# Mutating a nanobody against the growth inhibitor PemK

A binder for this site on PemK, a growth inhibitor from Alphaproteobacteria, had to cover hydrophobic side chains on a strand and a helix while accommodating the polar and charged groups around them. Burying hydrocarbon is generally favorable, but a polar group that gives up its water needs a new partner.

Target sequence: MSLPTPEPGLVIPYAYLWRHEHRKGQEEGRKVRPSVIVLSVQSPKGGAPRVTVAPITHTPPAKDGEAVELPPRVKQALGLDDDRSWIVLDEVNQFAWPGYDIRPVPGSKDRFAYGFIPPKLYDTVISRILELAAARRVTEILRD

Starting nanobody sequence: EVQLVESGGGLVQAGGSLRLSCVASGIYLREVIMAWYRQPPGNERDWVATIHNSITKYADSVKGRFTVSRDNAKNTLYLQMNSLEPEDTATYYCWDQFNKIWGQGTLVTVSS

Here is the predicted structure of the unmutated complex.
């Protein structure tokens, strides 16, 4: 049994720490949620890759452009629930893989990933993050 | 340590072209979000272009004239600037978005 290789587009169960929780002095996320690996960055010097994850939530975004909705077909393919969900892109958590916050997929002892979002959806996510970053609207929270 | 070194700036006539380079060390450019910014004399830094993989975004003021690209084998980011205007005069910087690393800058002067 081993953890997955952290690759862009992989969805993992992760104890994501929200920006508002971090501002209140919390050091741990309150619950585990599916989170999308947006970036996985290797150092030429070696060592663990640094991973950037964006959280998935049932809370609709306050503004268009701050999140991308997961299509129901994608949610079904990943084994997620039937409720509407969004990938939130105006905040991310960053950490050295695997960190301390990855969890097994619910109902599994040995599986630590839901699967990949489709490449076309990943491109949409990246395009949106590039827009938000250009507008200086992406908050990074370091977990390590 | 991540380091970014820009080059290719200089004096160019309006309507001309120039290609800037940004050589990176301590990271693989293909894995990060990279951007170009510029700082006109006496002004703040303005966003110019951003790239990750094949996805690019441009400020409205440079769309159709500037192209950001990278050469992963050389670990180098490029900014091709065409149809230059005097308003493009600035110090140009490359930027690693998530590591928050700036290069030293390279000056571009566009004369009329």
């Amino acid at each position: 049994m081993s953890l997955p290789t952290p690759e862009p587009g992989l969805v993992i169960p992760y104890a994501y720490l929200w920006r508002h929780e971090h501002r209140k002095g919390q050091e741990e996320g309150r619950k585990v949620r599916p989170s999308v690996i947006v970036l996985s960055v290797q150092s030429p010097k070696g060592g663990a890759p640094r991973v950037t994850v964006a959280p998935i939530t049932h809370t609709p975004p306050a503004k268009d452009g701050e999140a991308v909705e997961l299509p129901p077909r994608v949610k079904q393919a990943l084994g997620l629930d039937d409720d509407r969900s969004w990938i939130v892109l105006d905040e991310v958590n960053q950490f050295a893989w695997p960190g301390y916050d990855i969890r097994p997929v619910p109902g599994s002892k040995d599986r630590f990933a839901y699967g990949f979002i489709p490449p076309k959806l990943y491109d949409t996510v990246i395009s949106r993050i590039l827009e938000l970053a250009a507008a200086r609207r992406v908050t990074e929270i370091l977990r390590d | 340590e991540v380091q970014l070194v820009e080059s290719g700036g200089g004096l160019v006539q309006a309507g001309g072209s120039l290609r800037l380079s940004c050589v990176a060390s301590g990271i693989y450019l293909r894995e990060v979000i990279m951007a170009w910014y510029r700082q006109p004399p006496g002004n703040e830094r303005d966003w110019v272009a951003t790239i990750h993989n094949s996805i690019t975004k441009y400020a409205d003021s440079v769309k159709g004239r500037f192209t950001v690209s990278r050469d992963n084998a050389k670990n180098t980011l490029y900014l091709q600037m065409n149809s230059l205007e005097p308003e493009d005069t600035a110090t140009y910087y490359c930027w690693d978005q998530f590591n928050k690393i700036w290069g030293q800058g390279t000056l571009v002067t566009v004369s009329s």

All structures and changes in binding were computed, and none was checked by experiment. Residues are numbered sequentially along each chain, without an antibody numbering scheme. Each candidate was made from, and compared with, the best design so far, called the parent sequence.

1. The mutation M34L replaced a methionine in the binder's CDR1 loop that had no persistent contact with the target. What it did, in the prediction, was reduce binding. The leucine made no lasting contact either, so the interface offered no explanation, and the starting design remained the parent sequence.

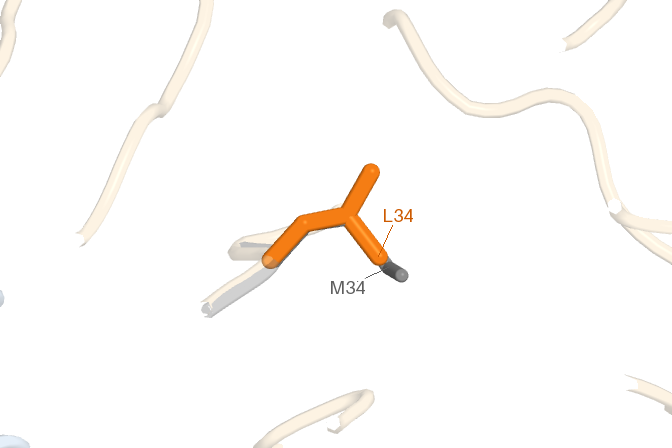
M34L is shown with the old side chain gray and the new one orange; target residues, blue in these close-ups, are too distant to appear. In every panel, a dashed line is a polar contact in that particular model; only those that persist from model to model count as bonds in the text.

2. This candidate combined E31W in CDR1 with I51F and K57N in CDR2. E31 had rested against target V41 and Q42 and hydrogen-bonded to the Q42 backbone, while I51 only grazed target L130. K57 had lain along target S127, L130 and E131, with a hydrogen bond to S127 and a salt bridge to E131. Our model estimated that the mutations greatly diminished binding, and they were dropped. No reliable binding arrangement emerged. Lost polar bonds may have contributed, but the individual effects could not be separated.

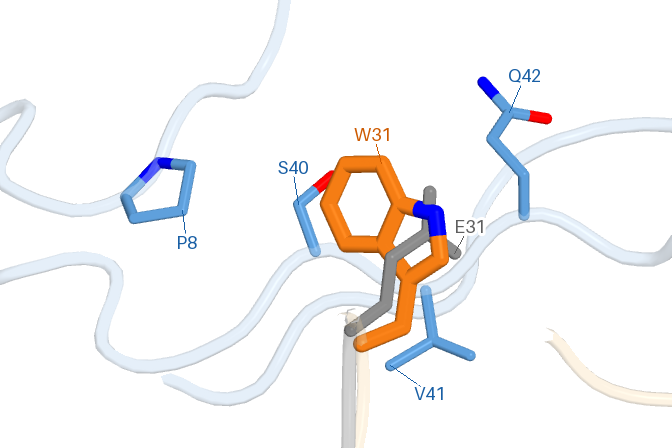
E31W is overlaid on the parent pose beside target P8, S40, V41 and Q42.

3. K100S removed a CDR3 lysine that had formed a salt bridge with target E140. As a result, predicted affinity was gained, and this candidate became the parent sequence. The serine had no regular partner, but binder F98 now reached target V138. An exposed salt bridge often repays little more than its cost in hydration and flexibility, so the new hydrophobic contact may have outweighed it in this sequence.

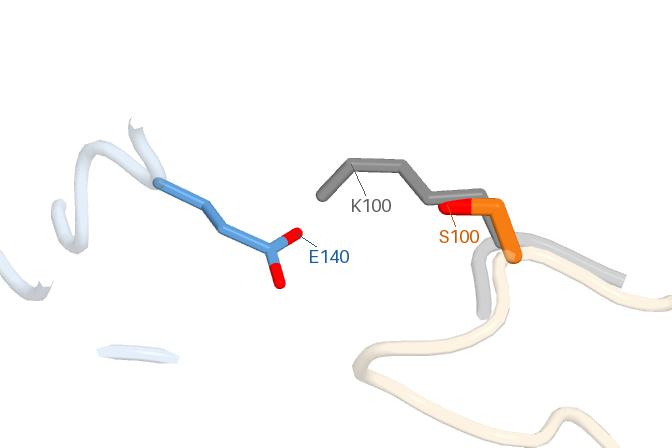
K100S is shown with target E140.

4. I33T changed a CDR1 isoleucine that touched both L39 on the target's strand and L130 on its helix. Following this mutation, the modelled complex was far less stable, and isoleucine was kept. The binder could not be placed with confidence. Threonine is branched like isoleucine but smaller, and its hydroxyl was probably ill suited to a space between two leucines.

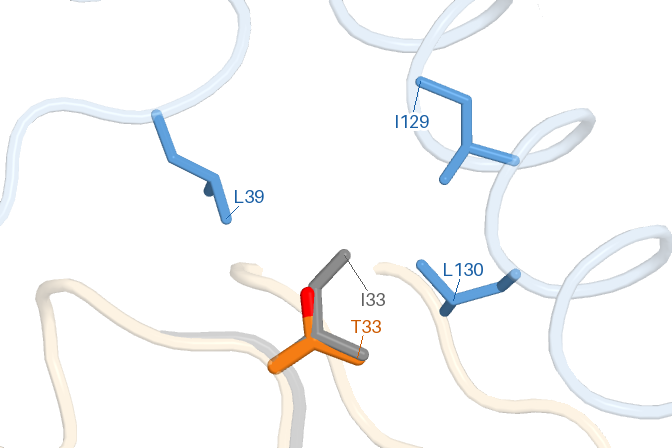
I33T is overlaid on the parent pose with target L39, I129 and L130.

5. E31V exchanged the glutamate that lay against target V41 and Q42 for valine. Its computed effect was to reduce binding sharply, and it was not retained. The geometry of the complex was left uncertain. A valine side chain cannot accept a hydrogen bond, so loss of the link to the target's Q42 backbone was a likely cause.

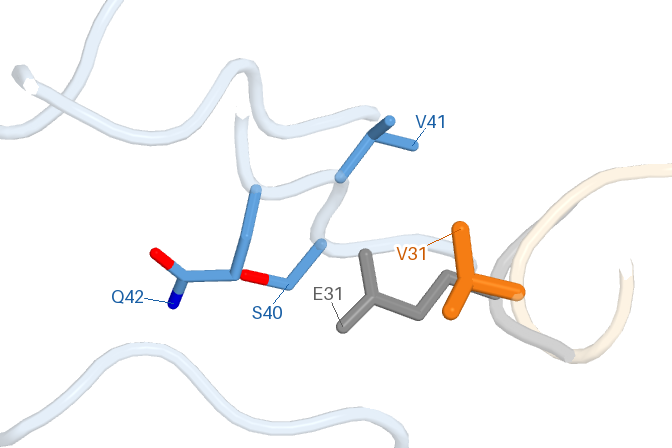
E31V is superimposed on the parent pose near target S40, V41 and Q42.

6. E31L, I55L and F98N altered all three binding loops. E31 had bonded to the target's Q42 backbone, I55 had nestled against D123, I126, S127 and L130 of the target helix, and F98 had covered target L39 and V138. Our model estimated much weaker binding, and the parent sequence stood. No dependable structure was obtained. Removing a carboxylate, shifting a branch point and losing an aromatic ring could each have been costly.

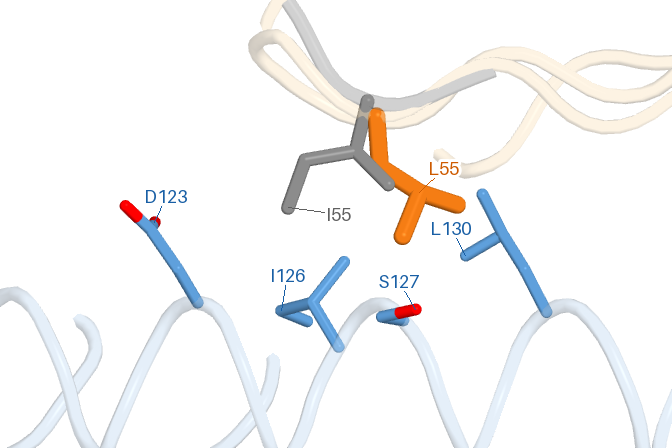
I55L is overlaid on the parent pose with target D123, I126, S127 and L130.

7. G26F added an aromatic ring at a CDR1 glycine that had only brushed target P44. Predicted affinity was neither appreciably gained nor lost, so glycine stayed. The phenylalanine lay against K45 in a target loop. This peripheral contact may have buried too little surface to matter, a reminder that an added contact need not add stability.

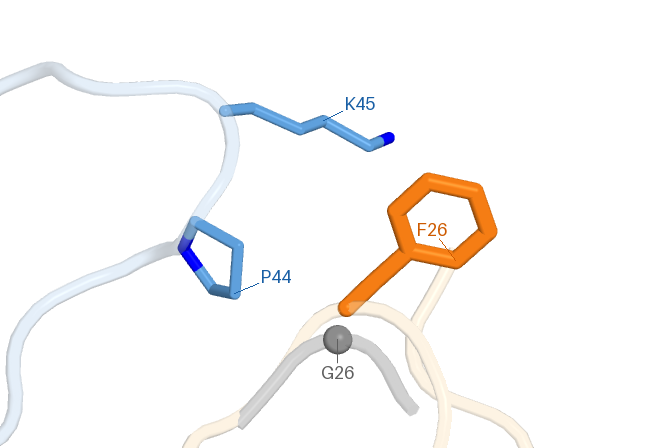
G26F is shown beside target P44 and K45.

8. E31L, now alone, replaced the glutamate that met target V41 and bonded to the Q42 backbone. Following the change, the complex was predicted to be much less stable, and the candidate was discarded. It had no well-defined binding mode. Leucine is closer to glutamate in size than valine is, so their shared result suggested that hydrocarbon could not substitute for the carboxylate.

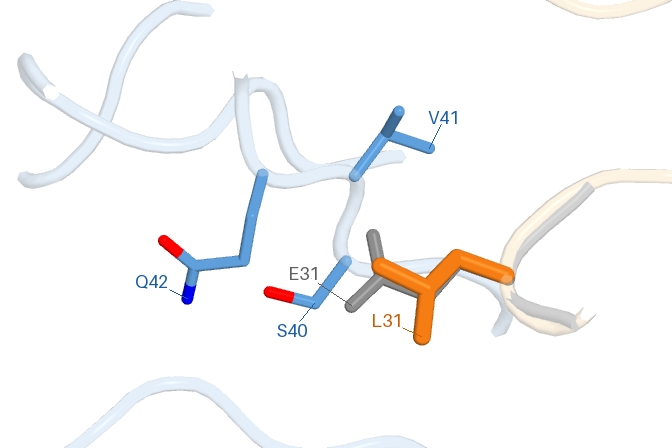
E31L is laid onto the parent pose near target S40, V41 and Q42.

9. Y28W, I33L and I55T were introduced together. Y28 in CDR1 had leaned on target P44, I33 had spanned target L39 and L130, and I55 had sat on the target helix. What the combination did, by calculation, was severely reduce binding, and it was set aside. The new contacts could not be assigned. Changing both isoleucines may have disturbed the fit around target L130, although the larger ring at binder position 28 could also have interfered.

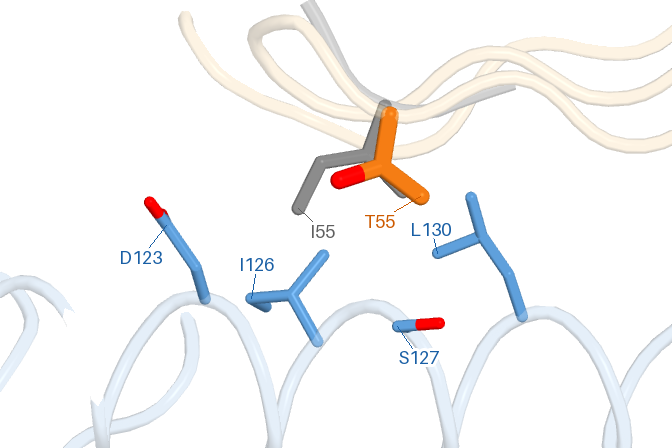
I55T is overlaid on the parent pose with target D123, I126, S127 and L130.

10. E31D shortened the acidic side chain beside target V41 and Q42 by one methylene group. Our model estimated that it boosted binding greatly, and it joined K100S in the parent sequence. The aspartate preserved the hydrogen bond to the Q42 backbone and now fitted against target S40 and V41. The shorter side chain probably held the same charged group more snugly against the strand, with less flexibility to surrender on binding.

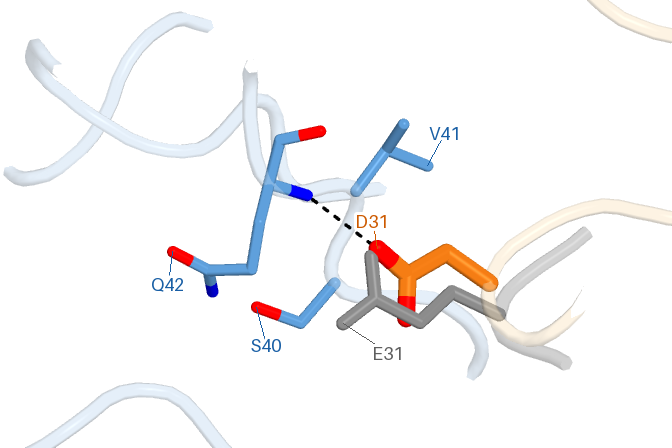
E31D is shown with target S40, V41 and Q42.

11. H52S removed a CDR2 imidazole ring that had rested on target I126 and L130. As a result, much of the predicted affinity was lost, and histidine was retained. The model did not settle on a convincing complex. Serine is polar, like histidine, but was presumably too small to cover this hydrophobic face of the helix.

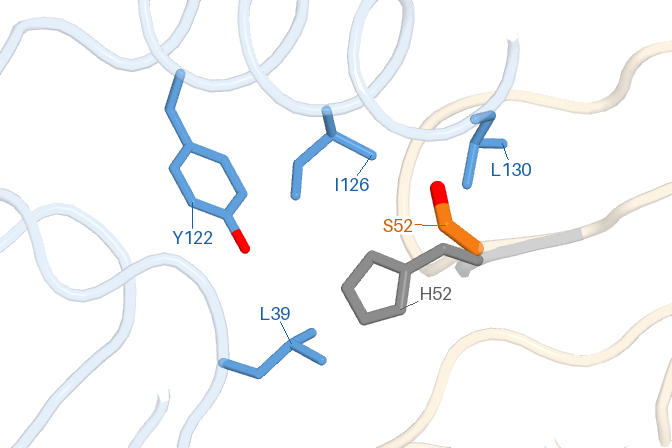
H52S is superimposed on the parent pose with target L39, Y122, I126 and L130.

12. G26Y, Y28F and D31I all fell in CDR1. G26 had skimmed target P44, Y28 had contacted target Q42 and P44, and D31 had met target S40, V41 and the Q42 backbone. Following these mutations, the computed complex was far less stable, and none was kept. Its structure was uncertain. Isoleucine at position 31 echoed the earlier valine and leucine substitutions, making it a plausible but unproven cause.

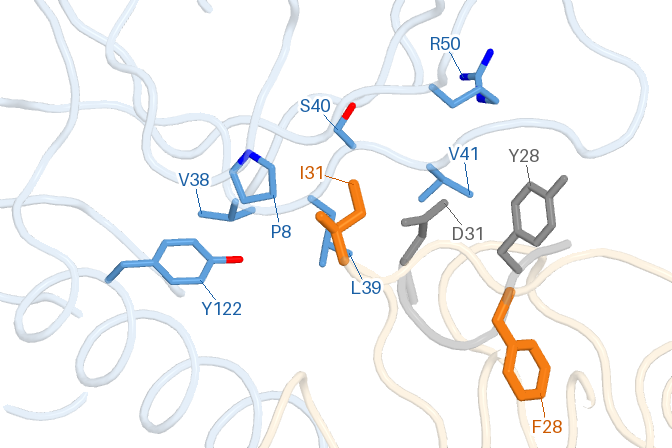
D31I and Y28F are overlaid on the parent pose with target P8, V38, L39, S40, V41, R50 and Y122.

13. Y28A, D31E and I55M changed the ring on target Q42 and P44, the aspartate by target S40 and V41, and the isoleucine on the target helix. Their joint effect was a steep reduction in predicted binding, leaving the parent sequence unchanged. No trustworthy placement was found. D31E undid an earlier gain, but glutamate had previously supported a defined complex, so the other mutations probably added to the loss.

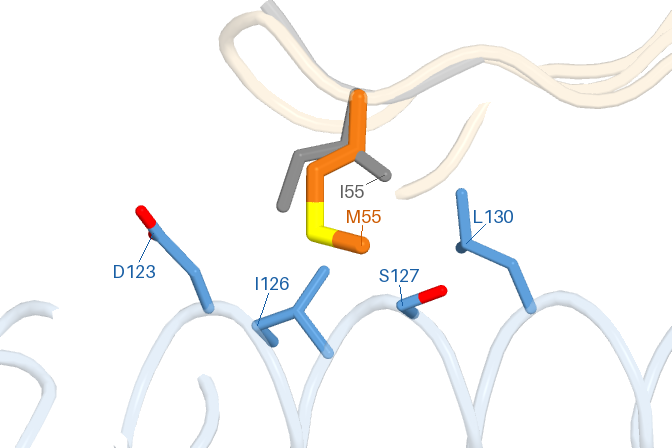
I55M is laid onto the parent pose with target D123, I126, S127 and L130.

14. This candidate carried T56A in CDR2 with Q97E and S100K in CDR3. Q97 had touched target A133, whereas T56 and S100 had no consistent partners. Our model estimated that the set boosted binding, and all three entered the parent sequence. A56 stayed off the interface, E97 still touched A133, and K100 restored the salt bridge to target E140. Elsewhere, binder I27 gained contact with target V41, and binder H52 with target L39. Since removing K100 had helped earlier, either its value depended on its neighbors or the other mutations supplied the gain.

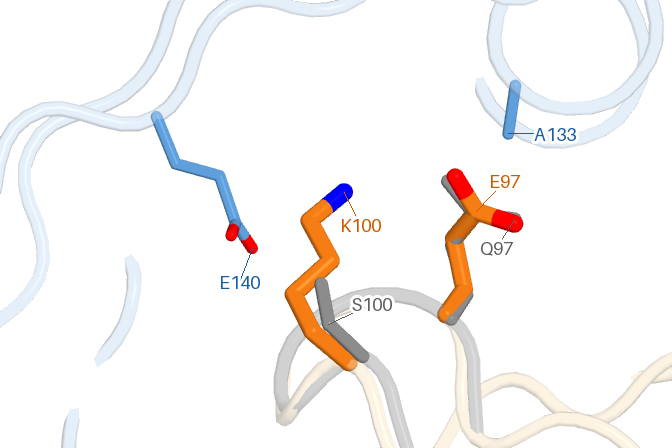
Q97E and S100K are shown with target A133 and E140.

15. D31S put a small hydroxyl side chain in place of the aspartate that adjoined target S40 and V41 and bonded to the Q42 backbone. The result was a large loss of computed affinity, so aspartate stayed. Serine made only glancing contact with target L39 through Q42 and lacked the hydrogen bond, while binder H52 lost its contact with L39. Polarity alone was apparently insufficient without the reach or charge of a carboxylate.

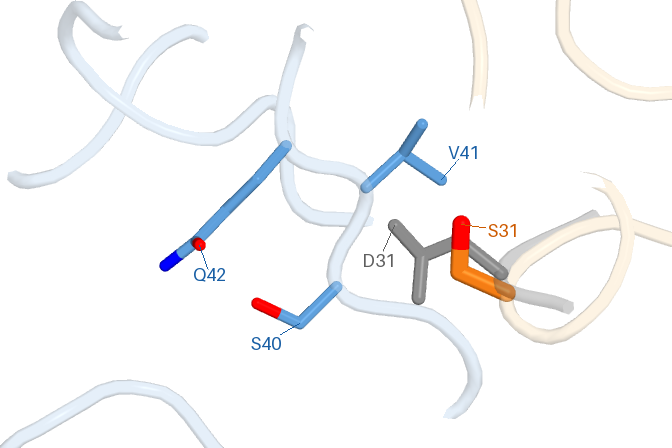
D31S is shown beside target S40, V41 and Q42.

16. D31N converted the same aspartate, the partner of the target's Q42 backbone, into its neutral amide. Following this mutation, the modelled complex was much less stable, and it was not carried forward. Asparagine only grazed target L39, S40 and V41, and the hydrogen bond was absent, although binder Y28 gained contact with target S43. Because the two side chains are nearly equal in size, the comparison pointed to the carboxylate itself, a stronger hydrogen-bond acceptor than an amide.

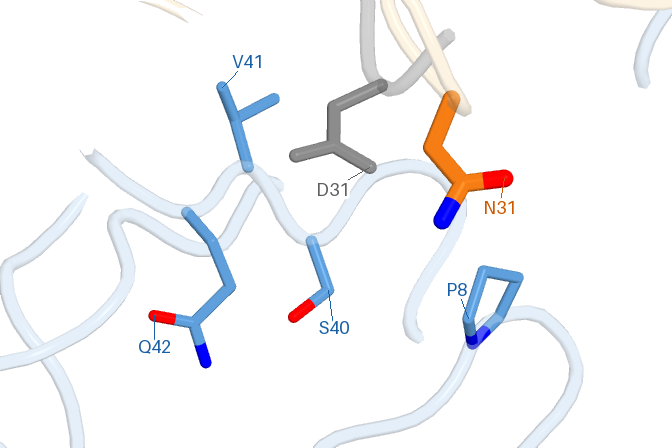
D31N is shown with target P8, S40, V41 and Q42.

17. Y28F, D31K and F98G came together. Y28 had lain on target Q42 and P44, D31 had bonded to the Q42 backbone, and F98 had by now spread across target L39, T52, V138 and E140. What they did in the model was reduce binding drastically, and all were dropped. The binder's orientation remained unresolved. Charge reversal at position 31 and removal of the ring at position 98 were both credible causes.

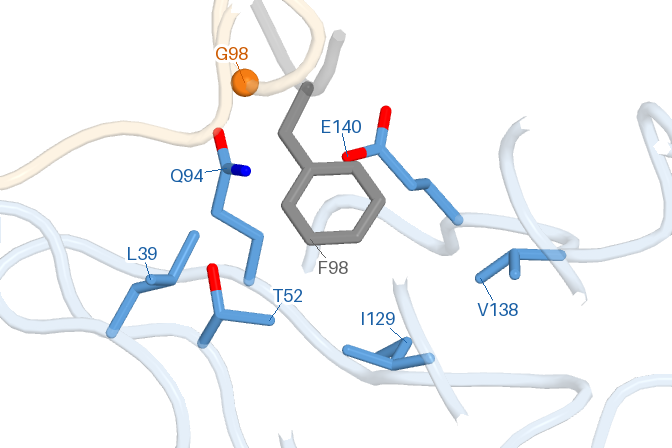
F98G is overlaid on the parent pose with target L39, T52, Q94, I129, V138 and E140.

18. Y28F, D31N and K57R made three conservative exchanges. Y28 had contacted target Q42 and P44, D31 the target strand and Q42 backbone, and K57 target S127, L130 and E131. Our model estimated greatly diminished binding, and the parent sequence was kept. No contacts could be stated with confidence. D31N alone had caused a large loss, so little could be inferred about its companions.

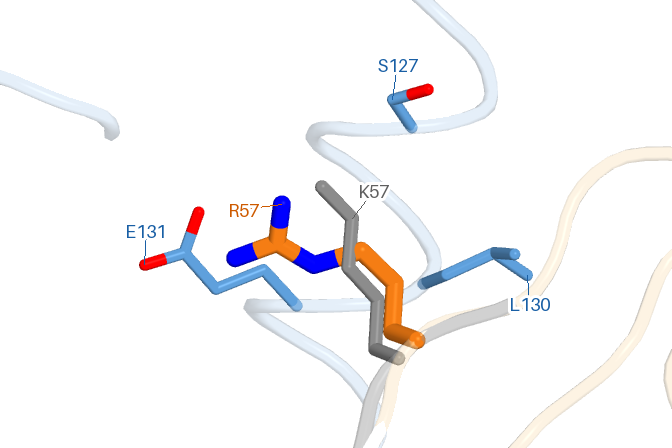
K57R is shown with target S127, L130 and E131.

The best design overall was candidate 14, with the sequence: EVQLVESGGGLVQAGGSLRLSCVASGIYLRDVIMAWYRQPPGNERDWVATIHNSIAKYADSVKGRFTVSRDNAKNTLYLQMNSLEPEDTATYYCWDEFNKIWGQGTLVTVSS

It differed from the start by E31D, T56A and Q97E, position 100 having returned to lysine. Its interface was modelled with confidence, and it was predicted to bind far better than the starting nanobody.

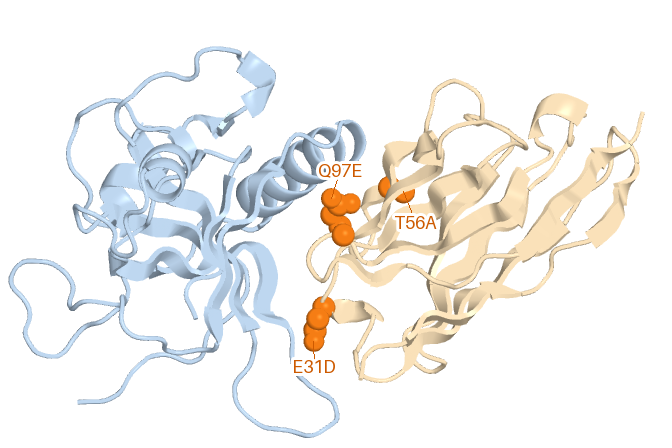
The final complex is shown with the target pale blue, the binder pale orange and the side chains that differ from the start as orange spheres.

The predictions favored, above all, a short acidic side chain at binder position 31, set against target S40 and V41 and hydrogen-bonded to the Q42 backbone. Glutamate served much less well, and valine, leucine, serine and asparagine were each strongly disfavored. They also favored covering target L39, I126 and L130 with a hydrophobic side chain at binder position 33 and the bulk of histidine at 52, where small polar replacements were best avoided.

The preferred interface also kept binder Y28 on the target loop, I55 on the helix, F98 over target L39 and V138, and K57 paired with target S127 and E131. These four were changed only in combinations, so their individual requirements remained less certain. At the edges, an added ring at binder position 26 brought no predicted benefit, and the salt bridge from position 100 to target E140 appeared dispensable in at least one sequence.